Biochemist: The target is bacterial DNA polymerase III, with this sequence: MEVNDIVLFDHQLLLNRSNNIDYKEGIIKSTISLMNFLKKNDLLIGIDPFNEDGSIKENIVIRKSNVTDEGFQLFVKPVNNWWNALDRGTPPEKVTILENGLKKILAAKK

The starting minibinder is: QELPKDDKIEALEYVYVRPNDEGKPKSIAFAFRYKDGKRVYSWVDSAKDFEELLSSLSEENRKKVIEALEKVLKEMADMTYEEFLKLLAEKDNQ

Computed backbone of the complex, before any changes:
């Protein structure tokens, strides 16, 4: 096992928290939004969360080594803030929190 | 909470910690891998859940769980293990 093997996201872990169908559908929708955001912004390294047909892979695991430094910073706080907003009723398709978080991260690099 | 069977455990693959808006742990889970390759996820929602998990484990596996948790708490929640234990105890009383 890697010394610095930190897992940032595991699709199956989240799905296995509840057998409720509405919950699982919510996890699938939010995972699609998150993976699209990460891929669109070139934050992923050595991993593609989508199948050839464009659907998400069932066994997505994002490790610290699978993201850029900016991607890791996004997971530390903005992704967590986004998840909390979803729990309060924000639609999973709304990624404004992630967009704003990435803007702040990129601005801080200067 | 699903408790892992200690004699089946091959590895603790990772610990999942997600803080709330105040930086305190909201969601905590342990991902175990069994010798046959199956994964078991133990979600911890209370101090009682965590005490039951630790009690189900051998001394060796308990130490690995605590060490892994300490690392993830520091990196993802900016929190020490002692702060986490205090926080869980406070949640059970509220």

Structural biologist: Every structure and binding effect we discuss is a computational prediction, not a measurement.

Biochemist: Do P19L and S27W together hurt the binder?

Structural biologist: No, they greatly improve predicted binding, and this variant becomes the current lead. Binder Ser27 hydrogen-bonds to target Arg17, whereas tryptophan lies against target Leu13, Leu14 and Arg17. Binder Leu19 keeps proline's backbone hydrogen bonds to target Asn80 and Asn84. Covering the greasy leucines plausibly helps, but the swaps arrive together, so neither gets sole credit.

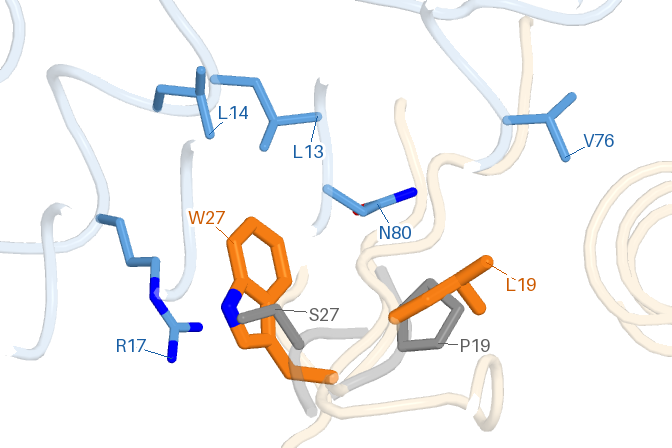
P19L and S27W, with old side chains gray, new ones orange, and target Leu13, Leu14, Arg17, Val76 and Asn80 blue. In every panel, a dashed line is a polar contact in that particular model; the text follows the consensus of the predictions, so the two can differ.

Biochemist: Where does M76L stand relative to the current lead?

Structural biologist: Level with it in predicted binding, so methionine stays. From the second helix, binder Met76 reaches target Ile6, Leu8, Phe72 and Val76. Leucine retains only Ile6 and Phe72 of that hydrophobic patch, which apparently suffices.

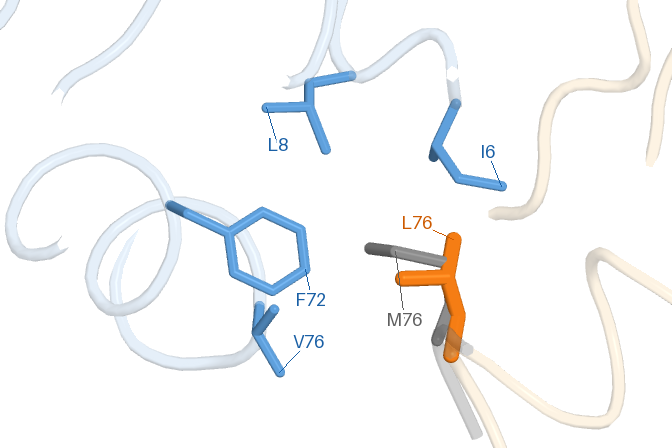
M76L beside target Ile6, Leu8, Phe72 and Val76.

Biochemist: Would M76Q make the binder better?

Structural biologist: Probably not; predicted binding is worse. Glutamine only grazes the patch that methionine settles into, and misses target Phe72. Since leucine is tolerated, the likely problem is a polar amide facing side chains that cannot replace its hydrogen bonds with water.

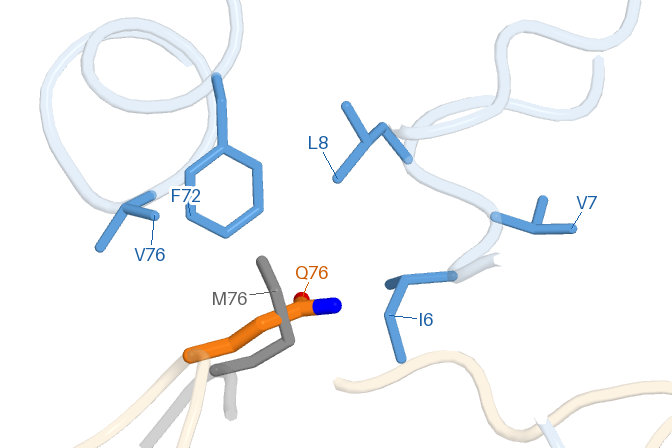
M76Q beside target Ile6, Val7, Leu8, Phe72 and Val76.

Biochemist: After W27G and R39P, how well does it bind?

Structural biologist: Far less well, by prediction. Glycine removes the ring covering target Leu13, Leu14 and Arg17. Proline removes binder Arg39 from near the like-charged target Arg63, but sits in the third strand, where its missing backbone NH could disturb the sheet. Either swap could be responsible.

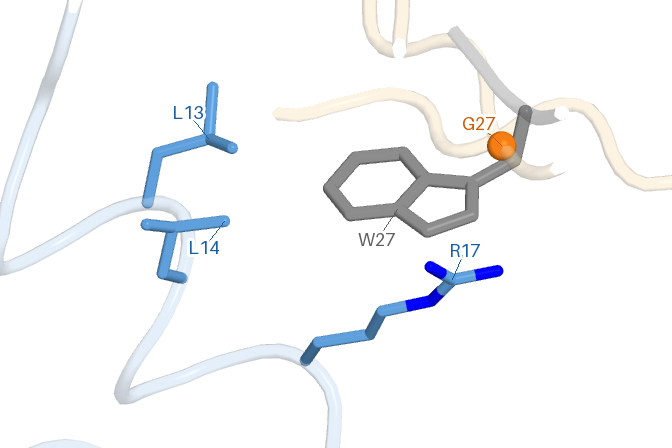
W27G beside target Leu13, Leu14 and Arg17.

Biochemist: Compare L19W with the current lead: which binds more tightly?

Structural biologist: The L19W variant is predicted to, and it becomes the current lead. This first-strand position still rests on target Asn80, with backbone hydrogen bonds to Asn80 and Asn84, so its own contacts don't explain the gain. The benefit may be indirect: binder Arg18 gains a hydrogen bond to target Asn80, and binder Lys71 to the backbone of target Asn4, although some packing on the target's leucines is lost.

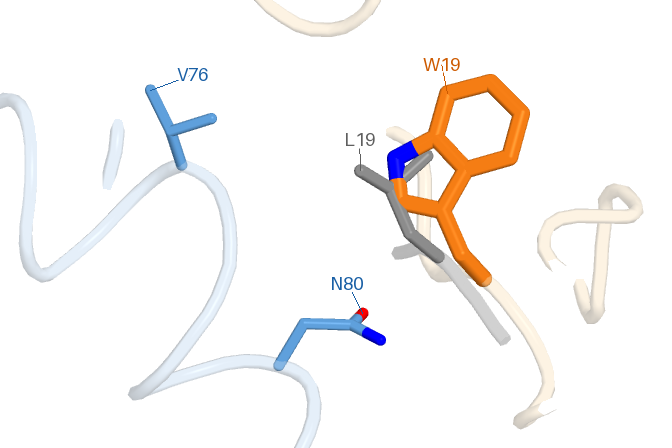
L19W beside target Val76 and Asn80.

Biochemist: I only have budget for variants that improve binding. Does Y41L qualify?

Structural biologist: It doesn't; predicted binding falls sharply. Binder Tyr41, in the third strand, lies across target Leu13 and Asn16. With leucine, the binder cannot be placed reliably on the target, so there are no new contacts to interpret. Perhaps a flat ring fits this partly polar surface better than a branched chain.

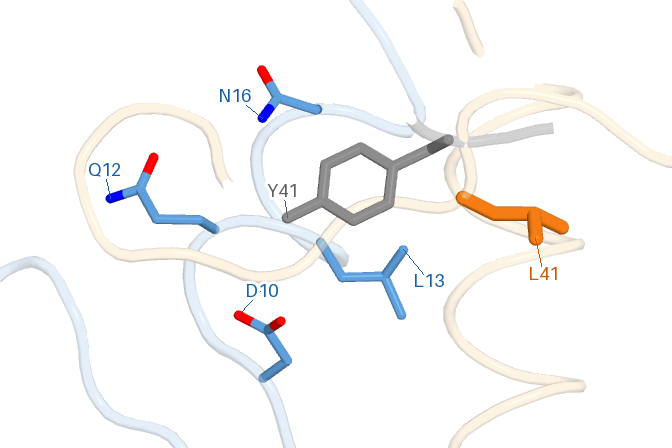
Y41L laid onto the earlier design's pose, with target Asp10, Gln12, Leu13 and Asn16.

Biochemist: Do D78G and A89E hurt binding?

Structural biologist: No, predicted binding is essentially unchanged, and neither is kept. Binder position 78 is in a loop and 89 in the third helix. Neither makes lasting contact with the target before or after, which probably explains the indifference.

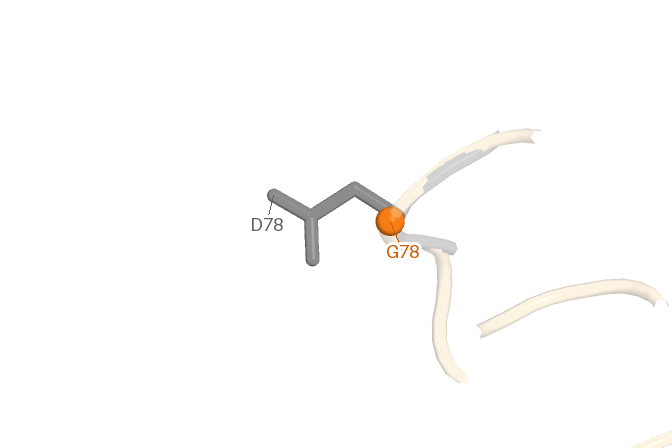
D78G, with no target residue close enough to draw.

Biochemist: Where does R18K stand against the current lead?

Structural biologist: Far behind in predicted binding. Binder Arg18, in the first strand, hydrogen-bonds to target Asn80 and Asn84, leans on Trp83 and forms a salt bridge with Asp87. Lysine keeps the target's Asn84 and Asp87 but loses the others. Charge alone seems insufficient; arginine's broad, flat end can both meet an aromatic ring and donate hydrogen bonds in several directions.

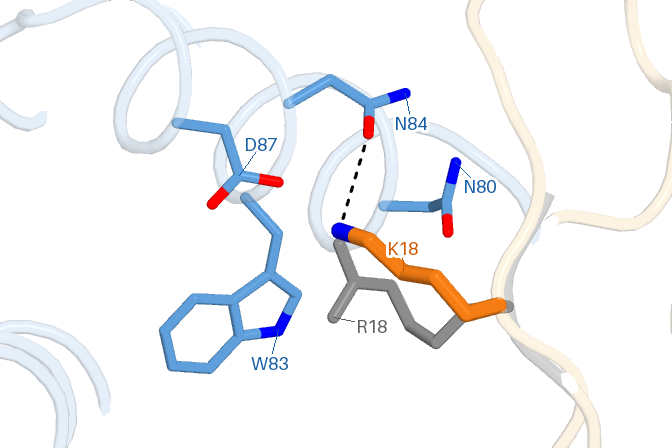
R18K beside target Asn80, Trp83, Asn84 and Asp87.

Biochemist: Would Y16V with W27Y make the binder better?

Structural biologist: Probably not; the prediction is far worse. In the binder's first strand, Val16 keeps tyrosine's contact with target Leu13 but loses Leu8. In the second, Tyr27 keeps target Arg17 but loses Leu14. Both smaller side chains seem to cover less hydrophobic surface, though their effects can't be separated.

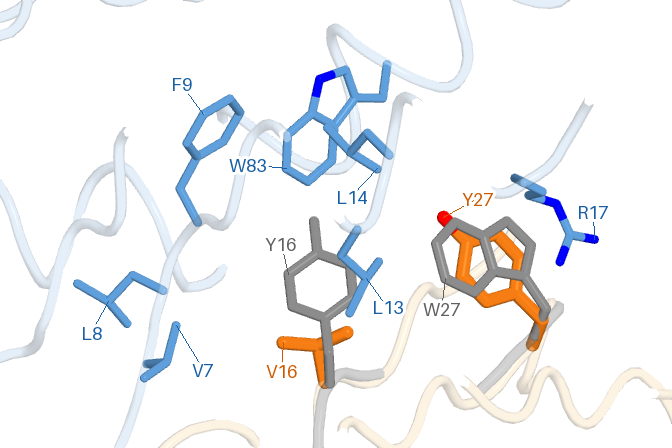
Y16V and W27Y amid target residues including Leu8, Leu13, Leu14 and Arg17.

Biochemist: After Y14L and R39M, how well does it bind?

Structural biologist: Less well than before, the prediction says. Binder Leu14 still touches target Val7 and Asp10, and adds Leu13, but lacks tyrosine's hydrogen bond to Asp10. Binder Met39 gives up arginine's salt bridge to that same aspartate. Together they probably deprive its carboxylate of useful polar partners.

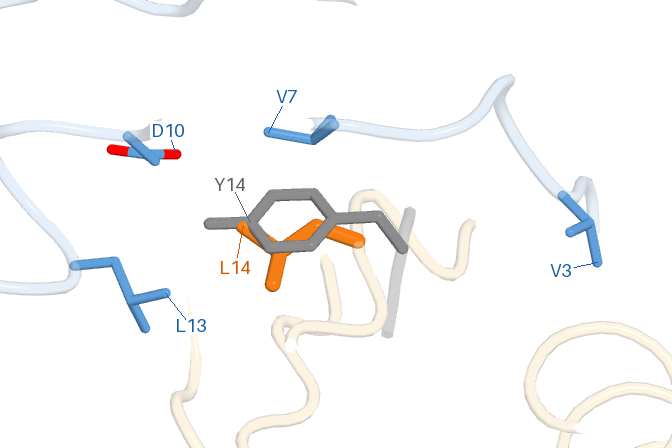
Y14L beside target Val3, Val7, Asp10 and Leu13.

Biochemist: Which binds more tightly, Y41A or the current lead?

Structural biologist: The current lead is expected to. Alanine hardly reaches target Leu13 and loses Asn16, suggesting that the ring's packing matters. Yet it costs less than leucine does here, so lost bulk cannot be the whole story.

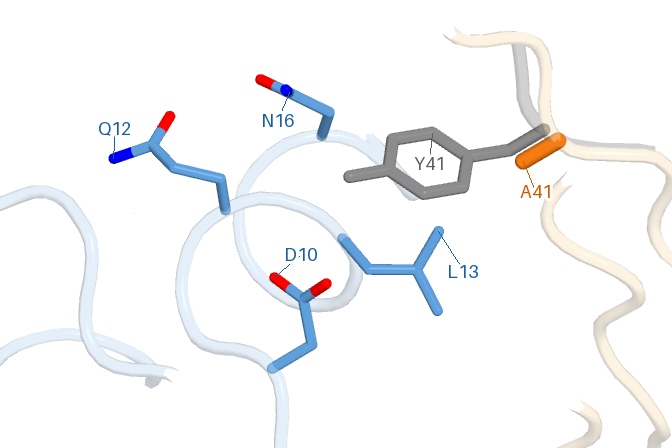
Y41A beside target Asp10, Gln12, Leu13 and Asn16.

Biochemist: Does A29G earn a place in my budget?

Structural biologist: It doesn't; computed binding goes down. The methyl of binder Ala29, in the second strand, sits against target Leu13, which glycine only brushes. Glycine also favors strands less, so both lost packing and a looser sheet could contribute.

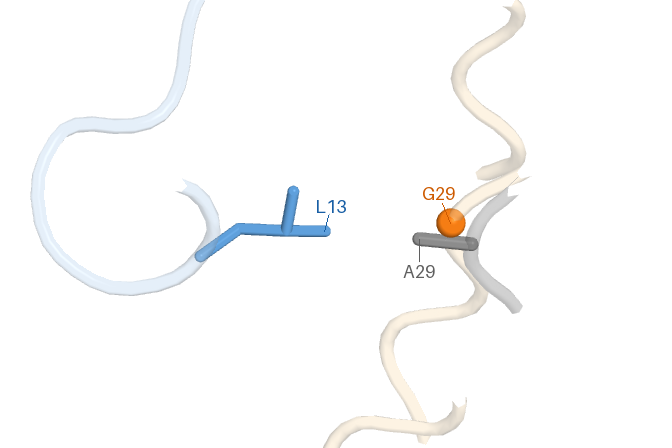
A29G beside target Leu13.

Biochemist: Do D21E and D45E hurt binding?

Structural biologist: Yes, predicted binding suffers badly. Both lengthen an acidic side chain in a binder loop. Binder Glu45 retains the salt bridge to target Arg17, but binder Glu21 loses aspartate's hydrogen bond to target Asn84 and salt bridge to Arg88. That points toward a need for precise reach at 21, though the swap isn't isolated.

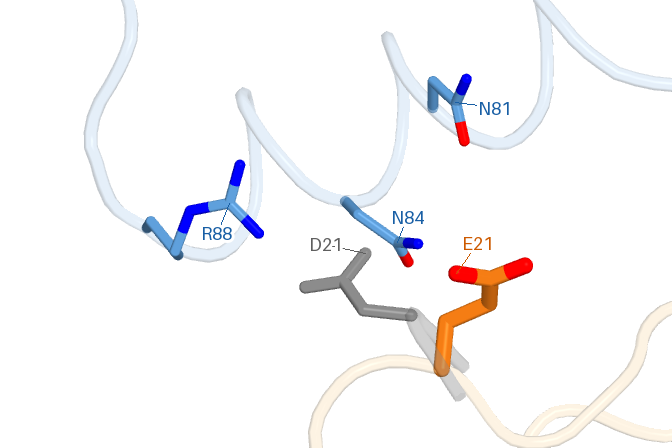
D21E beside target Asn81, Asn84 and Arg88.

Biochemist: Where does W19P stand relative to the current lead?

Structural biologist: Far behind, as modelled. Proline still touches target Asn80, but the backbone hydrogen bonds to Asn80 and Asn84 disappear, as does binder Arg18's bond to Asn80. Proline may constrain the strand awkwardly here. However, the starting binder makes those backbone bonds with Pro19, so their loss seems to depend on context.

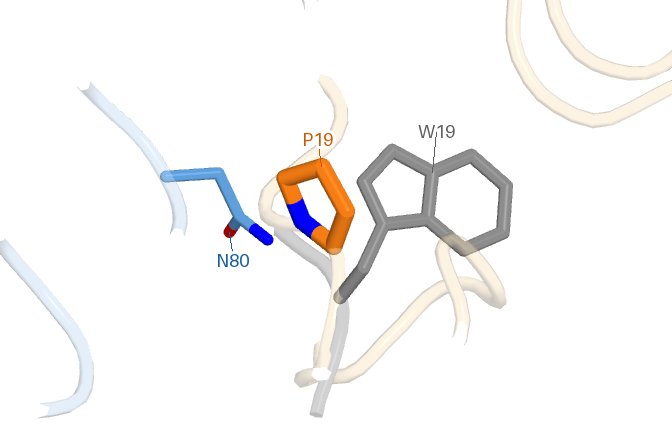
W19P beside target Asn80.

Biochemist: Would W27Y with M76N make the binder better?

Structural biologist: Probably not; it is predicted to bind worse. Binder Tyr27 again holds target Arg17 and loses Leu14, while the short, polar Asn76 lets go of target Ile6, Leu8, Phe72 and Val76. Lost hydrophobic contact at either site could account for it.

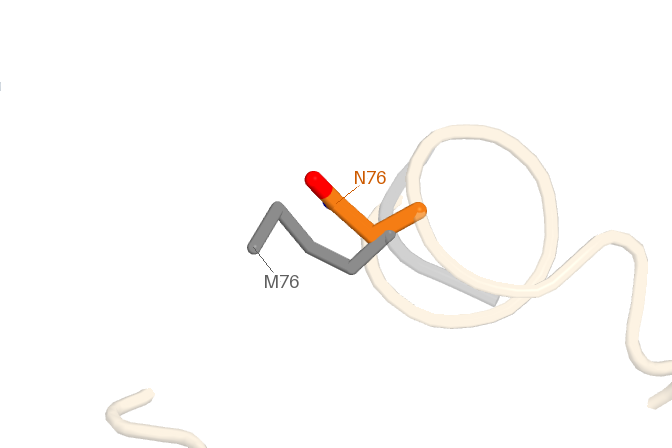
M76N, with the old binder laid onto the new pose and no target residue close enough to draw.

Biochemist: After D21I and A68S, how well does it bind?

Structural biologist: Far less well in the prediction, and the binder shifts on the target. Isoleucine cannot reproduce binder Asp21's polar bonds to target Asn84 and Arg88. Binder position 68, in the second helix, merely trades a glancing contact with target Glu2 for one with Val3. Losing the aspartate is the likelier cause, though again it isn't changed alone.

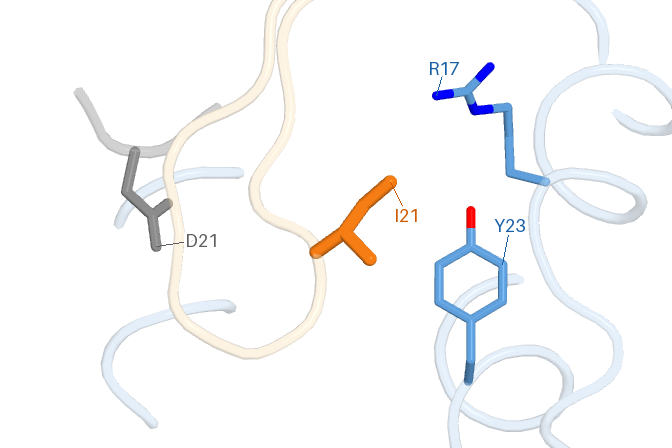
D21I, with the old binder laid onto the new pose, beside target Arg17 and Tyr23.

Biochemist: Compare K26R with the current lead: which binds more tightly?

Structural biologist: The current lead, by a wide predicted margin. Binder Lys26, in the second strand, hydrogen-bonds to target Asn84 and forms a salt bridge with Asp87. Arginine only skims target Asn80 and Asn84, and the binder moves. Its larger head may not fit where binder Arg18 already engages the same residues.

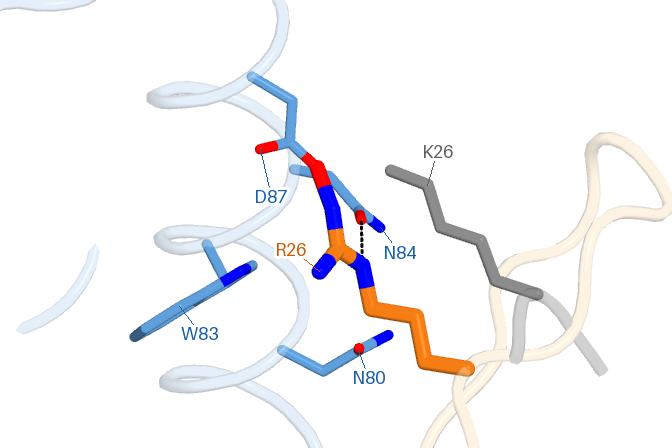
K26R beside target Asn80, Trp83, Asn84 and Asp87.

Biochemist: On a budget for improvements only, does A68R qualify?

Structural biologist: It doesn't; predicted binding is flat. Binder Ala68 scarcely meets target Glu2, while arginine reaches target Val3. That contact, on a loop at the start of the target sequence, apparently adds little.

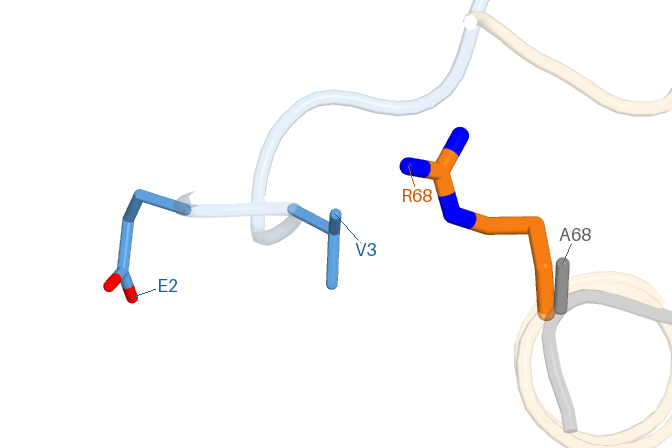
A68R beside target Glu2 and Val3.

Biochemist: Which design is best overall?

Structural biologist: The one carrying P19W and S27W relative to the start, with far better predicted binding and a confidently modelled interface. Its sequence is: QELPKDDKIEALEYVYVRWNDEGKPKWIAFAFRYKDGKRVYSWVDSAKDFEELLSSLSEENRKKVIEALEKVLKEMADMTYEEFLKLLAEKDNQ

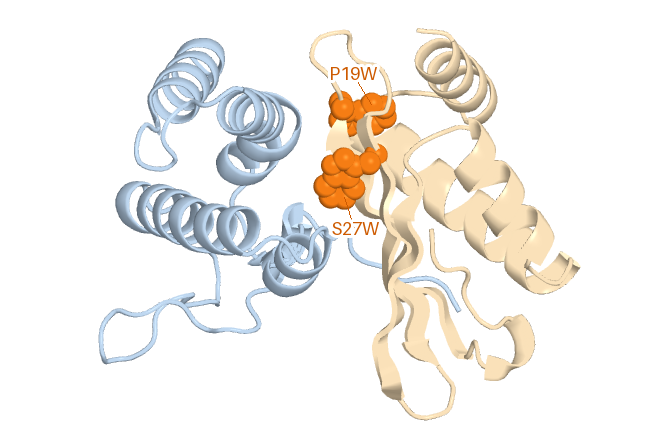
The final complex, with the target pale blue, the binder pale orange and the side chains changed by P19W and S27W as orange spheres.

Biochemist: So what does this target want from a binder?

Structural biologist: The predictions favor a sheet that covers target Leu13, Leu14 and their neighbors with aromatic rings: binder Tyr16, Trp27, Tyr41 and the unvaried Trp43, alongside the small Ala29. The patch around target Ile6 and Phe72 suits a hydrophobic methionine or leucine at binder position 76.

They also favor a precise polar fit to target Asn80, Asn84, Asp87 and Arg88, supplied by binder Arg18, Asp21, Lys26 and the backbone of position 19, where tryptophan does best of the residues tried. Binder Tyr14 and Arg39 give target Asp10 polar partners, and binder Asp45 pairs with target Arg17.

They disfavor shrinking the aromatics, proline at binder position 19, glycine at 29 and polar amides at 76. Even swaps that preserve charge are risky in the polar cluster, where length and shape seem to matter too.